Side-chain swaps in a minibinder against Immunity protein 61

The target is Immunity protein 61 of a polymorphic toxin system from Microbacteriaceae, possibly a single domain of it.

Target sequence: MSTAGTRDEDTAALGVVQRVAALATVQSSDEEGLLVSLWDMEMRYTITANDGLFVVQSSDRGTAPWLEMAGEGLPVAARGLLLMLASRVRRNLGYPPIAKALDSAGMLPGVSLEPDVDGLRLRWSENGEPCSAWFPDSIQGRRSAAQFAQIAGRSLDELERSLTSSDGAPLFA

Starting binder sequence: SIEEEAVAQTLELQLKENLKLIEKQKKNLSPEKYKKQEDGVKEQFGALYRYVLKRVKRKAAAQ

Co-folded model of the target and the binder:
């Protein structure tokens, strides 16, 4: 992993998150200790960092937070968060939902999902570099892992374009 | 190791922040529901902690 380019990638990833959050009509705040803090009347989403591992959590308003995933790198965690906002974004834009496409498609070639330490580890490659994400061993975690597996190896920009295009291209058309 | 201690400290702080969110709901929850939410957060962070420790060990072994 290149240390010189990581900050630029992280800044770009946060930019995509903020743009998509705006389309989802969720509020954003700058909270100490959180890289991302999004909320609306129903939900809250956060991303926190731990030594290159980025933890995504969500909650209903006033309930205990739920651990959604942990990504190796902020761009990975950002993709997971975008998937969680996808239906909201599509509805707000008046576009068809993509949930069935995410649940019914198989994994892309070169993606593996295996048990790892009370959870699931998804592994794939980008530009010859190993990538991974971890998901809790729960019904929702397994669903999130399966959904992420369909876009693993695809860029955050491609995902943003797909969420904001009427037919879901390039990823869901 | 030093890396293991650092990640443990970070996760402890994150756990404390999550528990503060639950505590804001203490007046609105029965003692049983409050404990269930508290136990759930602790269980999730326990699983994450074990994963993070194994991740640190994998990185050390790959060097």
């Amino acid at each position: 992993m290149s240390t010189a380019g990581t900050r630029d990638e992280d800044t770009a990833a946060l930019g995509v998150v903020q743009r998509v959050a705006a389309l989802a009509t969720v509020q954003s705040s700058d909270e100490e200790g959180l890289l991302v803090s999004l909320w609306d009347m129903e939900m809250r989403y956060t991303i926190t960092a731990n030594d290159g591992l980025f933890v995504v959590q969500s909650s209903d308003r006033g309930t205990a937070p739920w651990l959604e995933m942990a990504g190796e790198g902020l761009p990975v965690a950002a993709r997971g968060l975008l998937l969680m906002l996808a239906s909201r974004v599509r509805r707000n834009l008046g576009y068809p939902p993509i949930a069935k496409a995410l649940d019914s498609a198989g994994m892309l070639p070169g993606v593996s999902l295996e048990p790892d330490v009370d959870g699931l580890r998804l592994r794939w490659s980008e530009n010859g570099e190993p990538c991974s994400a971890w998901f809790p061993d729960s019904i929702q975690g397994r669903r999130s892992a399966a959904q992420f597996a369909q876009i693993a190896g695809r860029s955050l920009d491609e995902l943003e374009r797909s969420l904001t295009s009427s037919d879901g291209a390039p990823l869901f058309a | 190791s030093i890396e293991e201690e650092a990640v443990a400290q970070t996760l402890e702080l994150q756990l404390k922040e999550n528990l503060k969110l639950i505590e804001k709901q203490k007046k609105n929850l029965s003692p049983e529901k409050y404990k269930k939410q508290e136990d759930g957060v602790k269980e999730q962070f326990g699983a994450l902690y074990r994963y993070v420790l194994k991740r640190v060990k994998r990185k050390a072994a790959a060097q």

Every structure and outcome here is computed, and none has been measured in an experiment.

The first step makes three swaps in the binder, Q44→F, V52→M and R55→K, which together are strongly unfavorable for predicted binding. In the starting design, the reference for now, Q44 hydrogen-bonds to the backbone of target L67, V52 grazes target L53, and R55 forms a salt bridge with target E72. Phenylalanine cannot make that hydrogen bond, and lysine has less reach than arginine. The variant cannot be placed reliably on the target, and no single swap can be blamed.

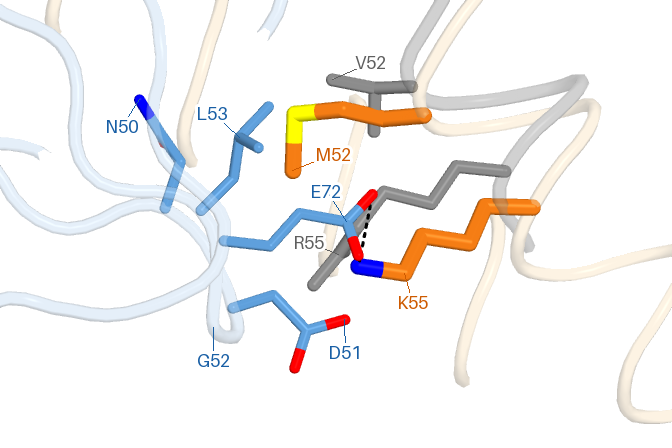
R55→K and V52→M near target D51, L53 and E72, with old side chains in gray, new ones in orange and target residues in blue. Throughout, dashed lines are the polar contacts of just the one model drawn; the text counts only contacts that most of the models share.

With Y51→F alone, modelled binding drops sharply. Binder Y51 lies against target L53, D116 and W134, and with phenylalanine the binding position becomes uncertain. Only a hydroxyl has been removed, which suggests that this site needs the polar tip as well as the ring.

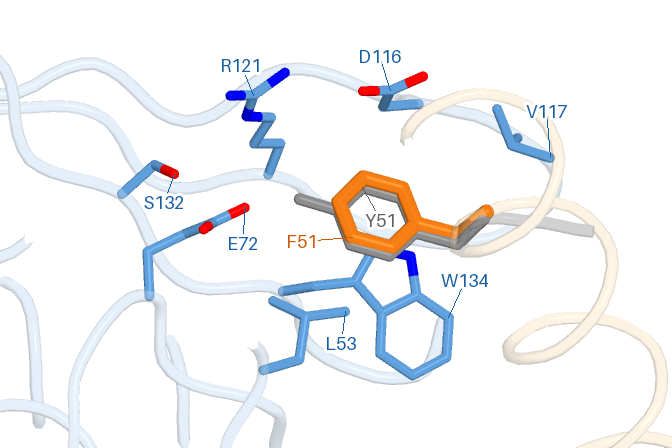
Y51→F among target L53, E72, D116 and W134.

Next come V7→L and F45→S, and predicted affinity worsens. Binder V7 only brushes target N50 and D51, and F45 only brushes target Q57. Such faint contacts do not explain why the variant lacks a dependable pose, though losing a large hydrophobic side chain could disturb the binder's own packing.

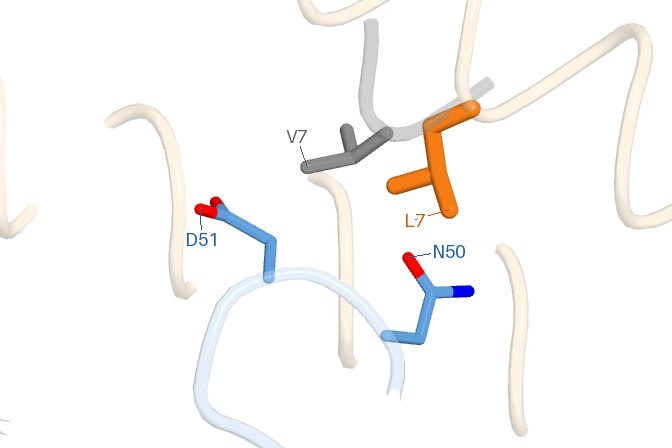
V7→L beside target N50 and D51.

Pairing Y51→F with R58→K is highly unfavorable for computed binding, and the complex is again poorly defined. Binder R58 forms a salt bridge with target D116 while sitting near the like charge of target R121. Lysine keeps the positive charge, but the tyrosine swap suffices for a loss this large, so little is learned about position 58.

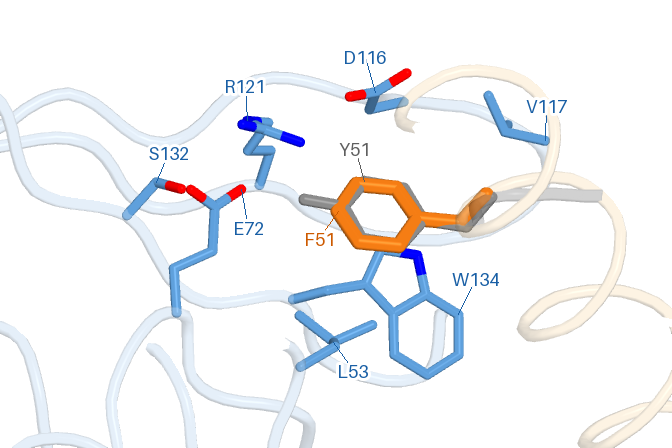
Y51→F near target L53, D116, R121 and W134.

After A8→K, binding holds about steady in the model. Neither side chain at this position in the binder's first helix makes lasting contact with the target, which probably explains the tolerance. The starting design remains the reference.

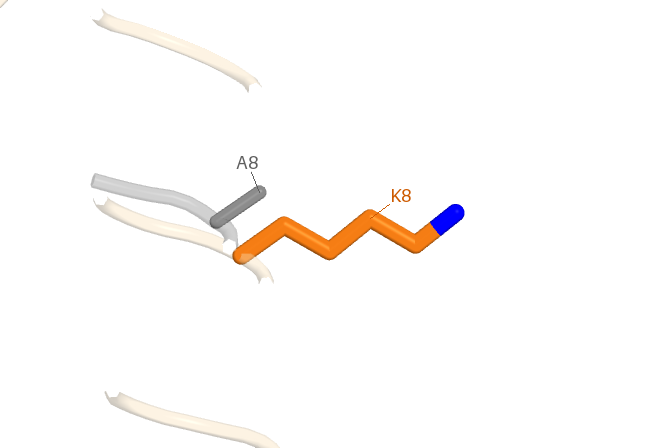
A8→K, with no target residue close enough to be drawn.

The following step takes R55→K by itself, and expected affinity is reduced. The binder's arginine rests against target L53, hydrogen-bonds to the backbone of target D51 and pairs with target E72, whereas the lysine variant has no well-defined pose. Charge alone seems insufficient. Arginine's broad guanidinium group can serve several acceptors at once, and lysine's amine may not span them.

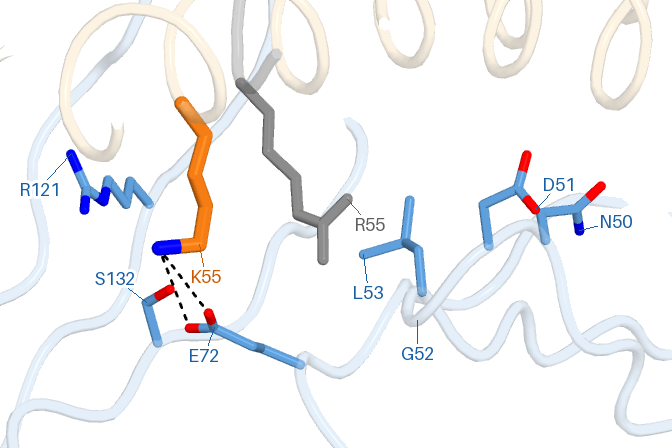
R55→K beside target D51, L53 and E72.

The combination F45→D, A47→V and R50→E is very unfavorable for predicted binding. Binder F45 is marginal to the interface, A47 touches target W134, and R50 forms a salt bridge with target D118. Putting glutamate opposite that aspartate is a plausible cause, but with three swaps and no trustworthy pose it cannot be singled out.

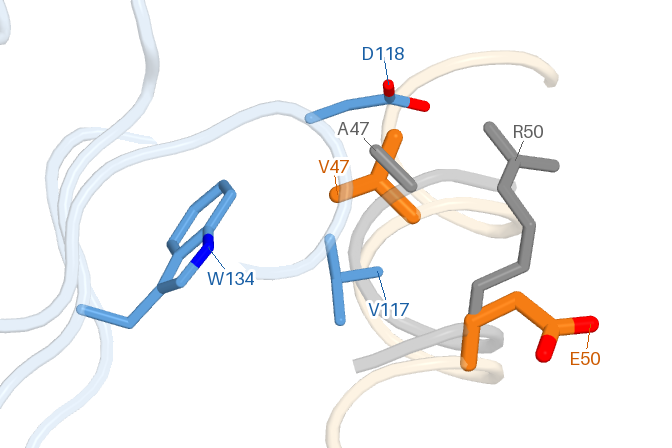
A47→V and R50→E near target V117, D118 and W134.

With Q37→F and D39→E, modelled binding rises. Q37, in the binder's third helix, hydrogen-bonds to the backbone of target A64; phenylalanine gives up that bond and lies across target T63 and A64. Position 39 stays clear of the target, while binder I22 gains contact with target P65 and binder K59 pairs with target D51. A ring plausibly suits the small side chains of this target loop, although the swaps are not tested apart. Both are carried into the new reference.

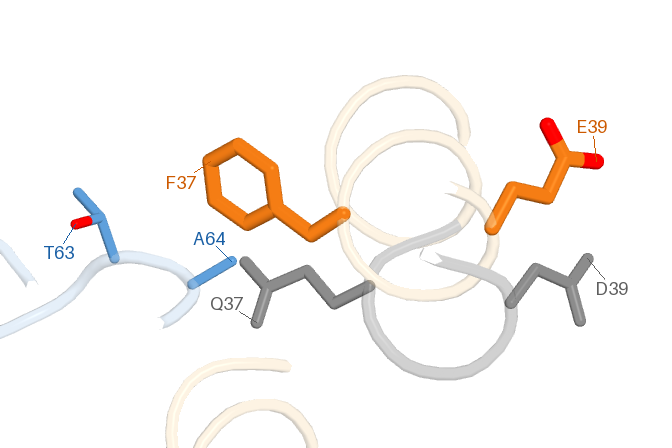
Q37→F and D39→E, with target T63 and A64.

The next swap is Q14→F, and predicted affinity declines. In the binder's first helix, a hydrogen bond to target T48 gives way to ring contacts with target T48 and V55. Binder N18 loses its hydrogen bond to target Q57, and binder I22 leaves target A64 and P65. Gains elsewhere, including a hydrogen bond from binder Y51 to target E72, apparently do not compensate. The reference keeps Q14.

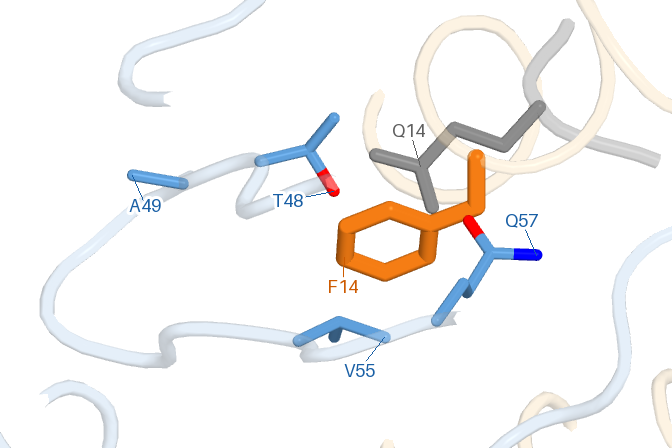
Q14→F beside target T48, V55 and Q57.

Combining Q14→F with Y51→F is severely unfavorable for modelled binding. The binder gives up both the amide that bonds to target T48 and the hydroxyl of the ring nestled among target L53, D116, V117 and W134. No convincing pose emerges, as in the earlier variants lacking this tyrosine.

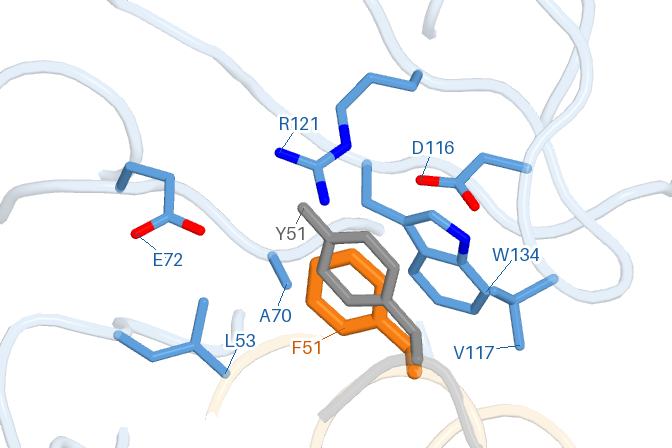
Y51→F surrounded by target L53, E72, V117 and W134.

When Y51→F is made alone in this reference, computed binding falls steeply. The ring that meets target L53, V117 and W134 is retained, yet the binder's placement is again uncertain. The hydrogen bond to target E72 in the Q14→F variant hints at a role for the hydroxyl, but it is not a steady feature of the reference.

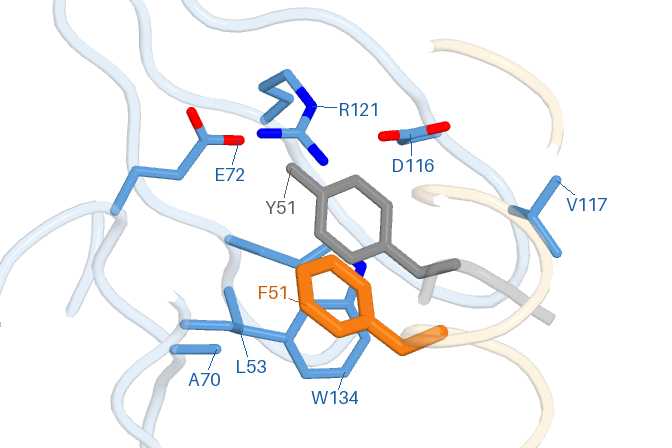
Y51→F with target L53, E72, D116, V117 and W134.

Then come N18→F and V52→R, and predicted affinity is much weaker. N18, in a binder loop, hydrogen-bonds to target Q57 and touches target P65, while binder V52 skims target N50 and L53. One swap removes a polar link and the other puts a long, charged chain in place of a small hydrophobic one. Either could account for the unresolved pose.

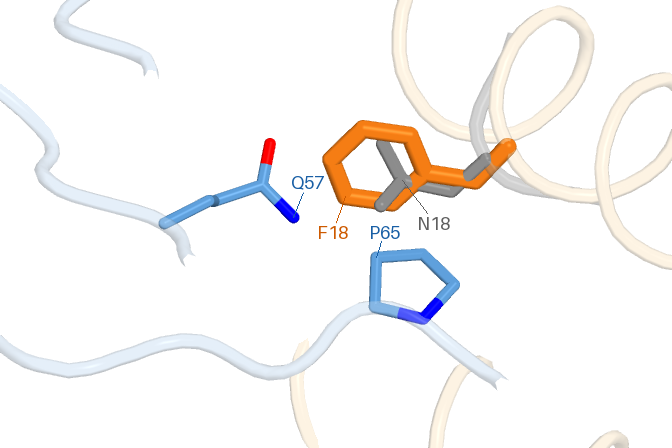
N18→F beside target Q57 and P65, with the variant laid onto the earlier design's pose.

Together, I22→W, V52→L and R58→E are markedly unfavorable for predicted binding. I22, in the binder's second helix, sits against target A64 and P65, where tryptophan may be too bulky. V52 hardly reaches the target, and glutamate at 58 replaces the salt bridge to target D116 with a potential repulsion. Without a reliable pose, these effects cannot be separated.

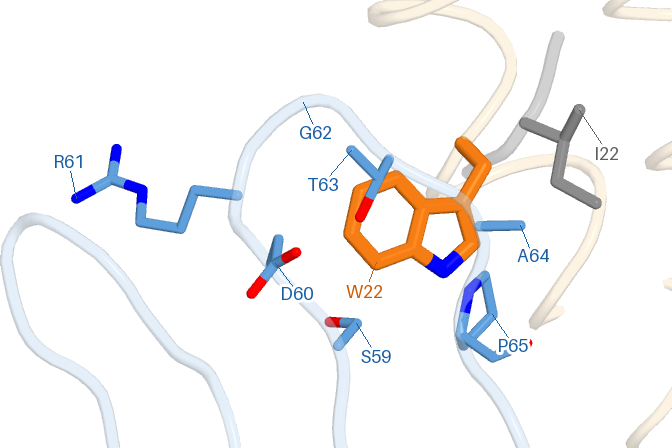
I22→W near target T63, A64 and P65, with the variant laid onto the earlier design's pose.

With N18→Q and L21→D, binding drops heavily in the model, which finds no settled placement. Glutamine keeps the amide that binder N18 offers target Q57 but moves it farther out. Aspartate puts a charge where binder L21 lightly meets target R44 and P65. The hydrogen bond may need the shorter side chain, or position 21 may need to stay nonpolar.

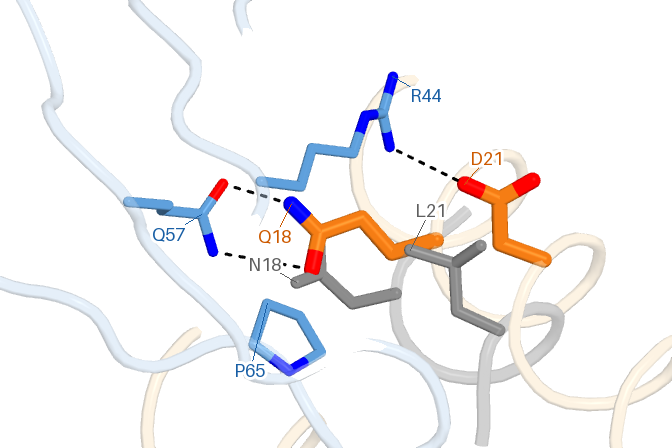
N18→Q and L21→D near target R44, Q57 and P65.

The next step joins Q14→F with A47→I, and expected affinity improves. Binder F14 gives up the hydrogen bond to target T48 and settles against target V55, Q57 and L67. Binder I47 keeps alanine's contact with target W134 and also reaches L67. Binder E17 gains a salt bridge to target R44, while I22 loses its hold on the target. Since Q14→F alone lowers predicted binding, the isoleucine appears to make the difference, perhaps by closing in on target L67 together with the ring. It is not tested alone, and both swaps enter the reference.

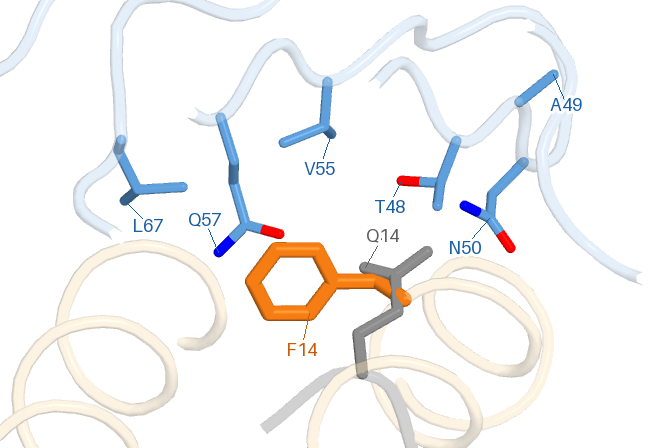
Q14→F among target T48, V55, Q57 and L67.

In this background, Y51→F is deeply unfavorable for computed binding. The binder's tyrosine lies against target L53, V117 and W134, and without its hydroxyl the pose is once more in doubt. The added hydrophobic contacts evidently cannot substitute for it.

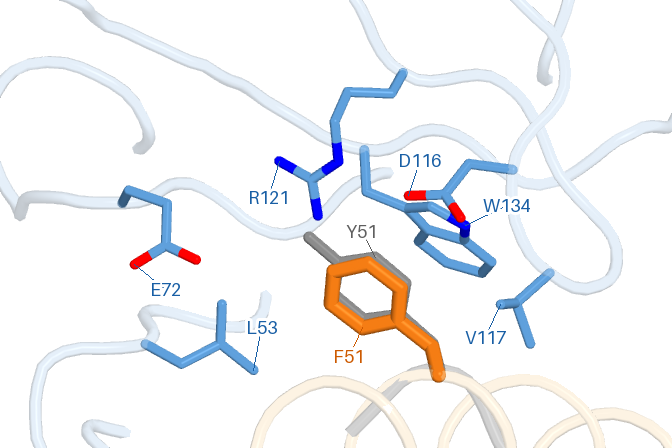
Y51→F near target L53, V117 and W134.

After L13→T, modelled binding increases. Binder L13 makes a backbone hydrogen bond to target N50, whereas threonine rests against target T48. Binder E17 now meets target G33 and T48, losing both its salt bridge to target R44 and its closeness to the like-charged target E31. Binder R55 loses its bond to the backbone of target D51. The smaller side chain may let this stretch sit more comfortably while E17 is present, and T13 joins the reference.

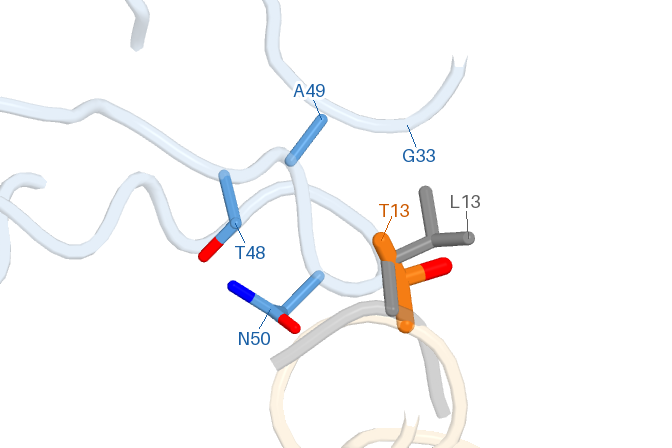
L13→T beside target T48, A49 and N50.

The reversal T13→L is then combined with K27→E, and predicted affinity is greatly reduced. The binder's leucine only grazes target A49 and N50, and positions 13 and 17 both lose contact with target T48. Undoing the previous gain probably contributes. Binder position 27 has no lasting target contact with either charge, so any share it has in the loss goes unexplained.

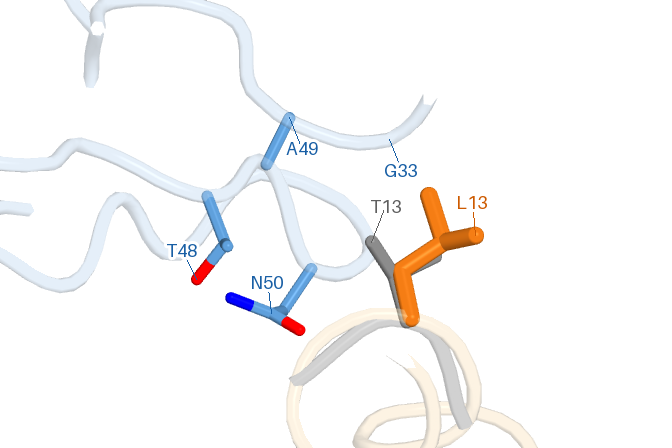
T13→L near target T48, A49 and N50.

Making T13→L with E17→P and K24→N is favorable for predicted binding. This time binder L13 lies against target T48, A49, N50 and V55, and its backbone hydrogen-bonds to target T48 and Q57. P17, in the binder's loop, keeps contact with target L34 and T48, while position 24 stays off the interface. Binder Q9 engages target N50 and D51 as T10 and L11 withdraw, so the first helix appears to shift. Proline restricts the backbone and may set the leucine into its new seat, though no variant isolates it. All three swaps are kept.

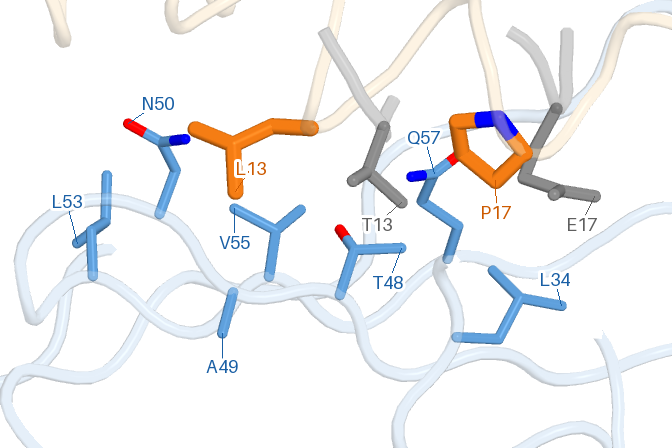
T13→L and E17→P near target L34, T48, N50, V55 and Q57, with the old binder laid onto the new pose.

This design is the best overall, with a confidently modelled interface and far better predicted binding than the start. It carries Q14→F, E17→P, K24→N, Q37→F, D39→E and A47→I, with leucine restored at 13.

Final binder sequence: SIEEEAVAQTLELFLKPNLKLIENQKKNLSPEKYKKFEEGVKEQFGILYRYVLKRVKRKAAAQ

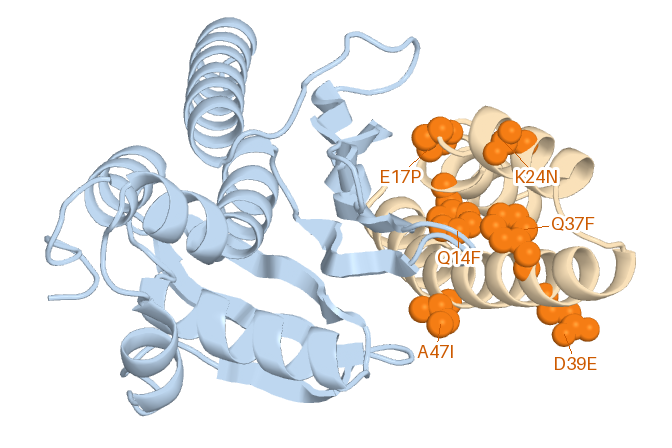
The final complex, with the target in pale blue, the binder in pale orange and side chains that differ from the start as orange spheres.

The predictions favor a binder whose third helix combines hydrophobic contact with well-placed polar groups. The clearest preferences are tyrosine at 51, against target L53, V117 and W134, and arginine at 55, facing target E72 and the D51 backbone. Even the conservative replacements, phenylalanine and lysine respectively, lower predicted binding. Binder R50, K54 and K59 pair with target D118, D116 and D51, so acidic residues along this face are best avoided, although the charge reversals are tested only alongside other swaps.

Elsewhere the predictions favor nonpolar side chains in combination: F37 over target T63 and A64, F14 together with I47 around target L67, and L13 together with P17 near target T48. Phenylalanine at 14 does poorly without its partner, and with glutamate at 17, threonine suits position 13 better than leucine. Binder N18 and Q44 supply hydrogen bonds to target Q57 and the L67 backbone, and the evidence, though drawn from combined swaps, favors leaving both amides as they are.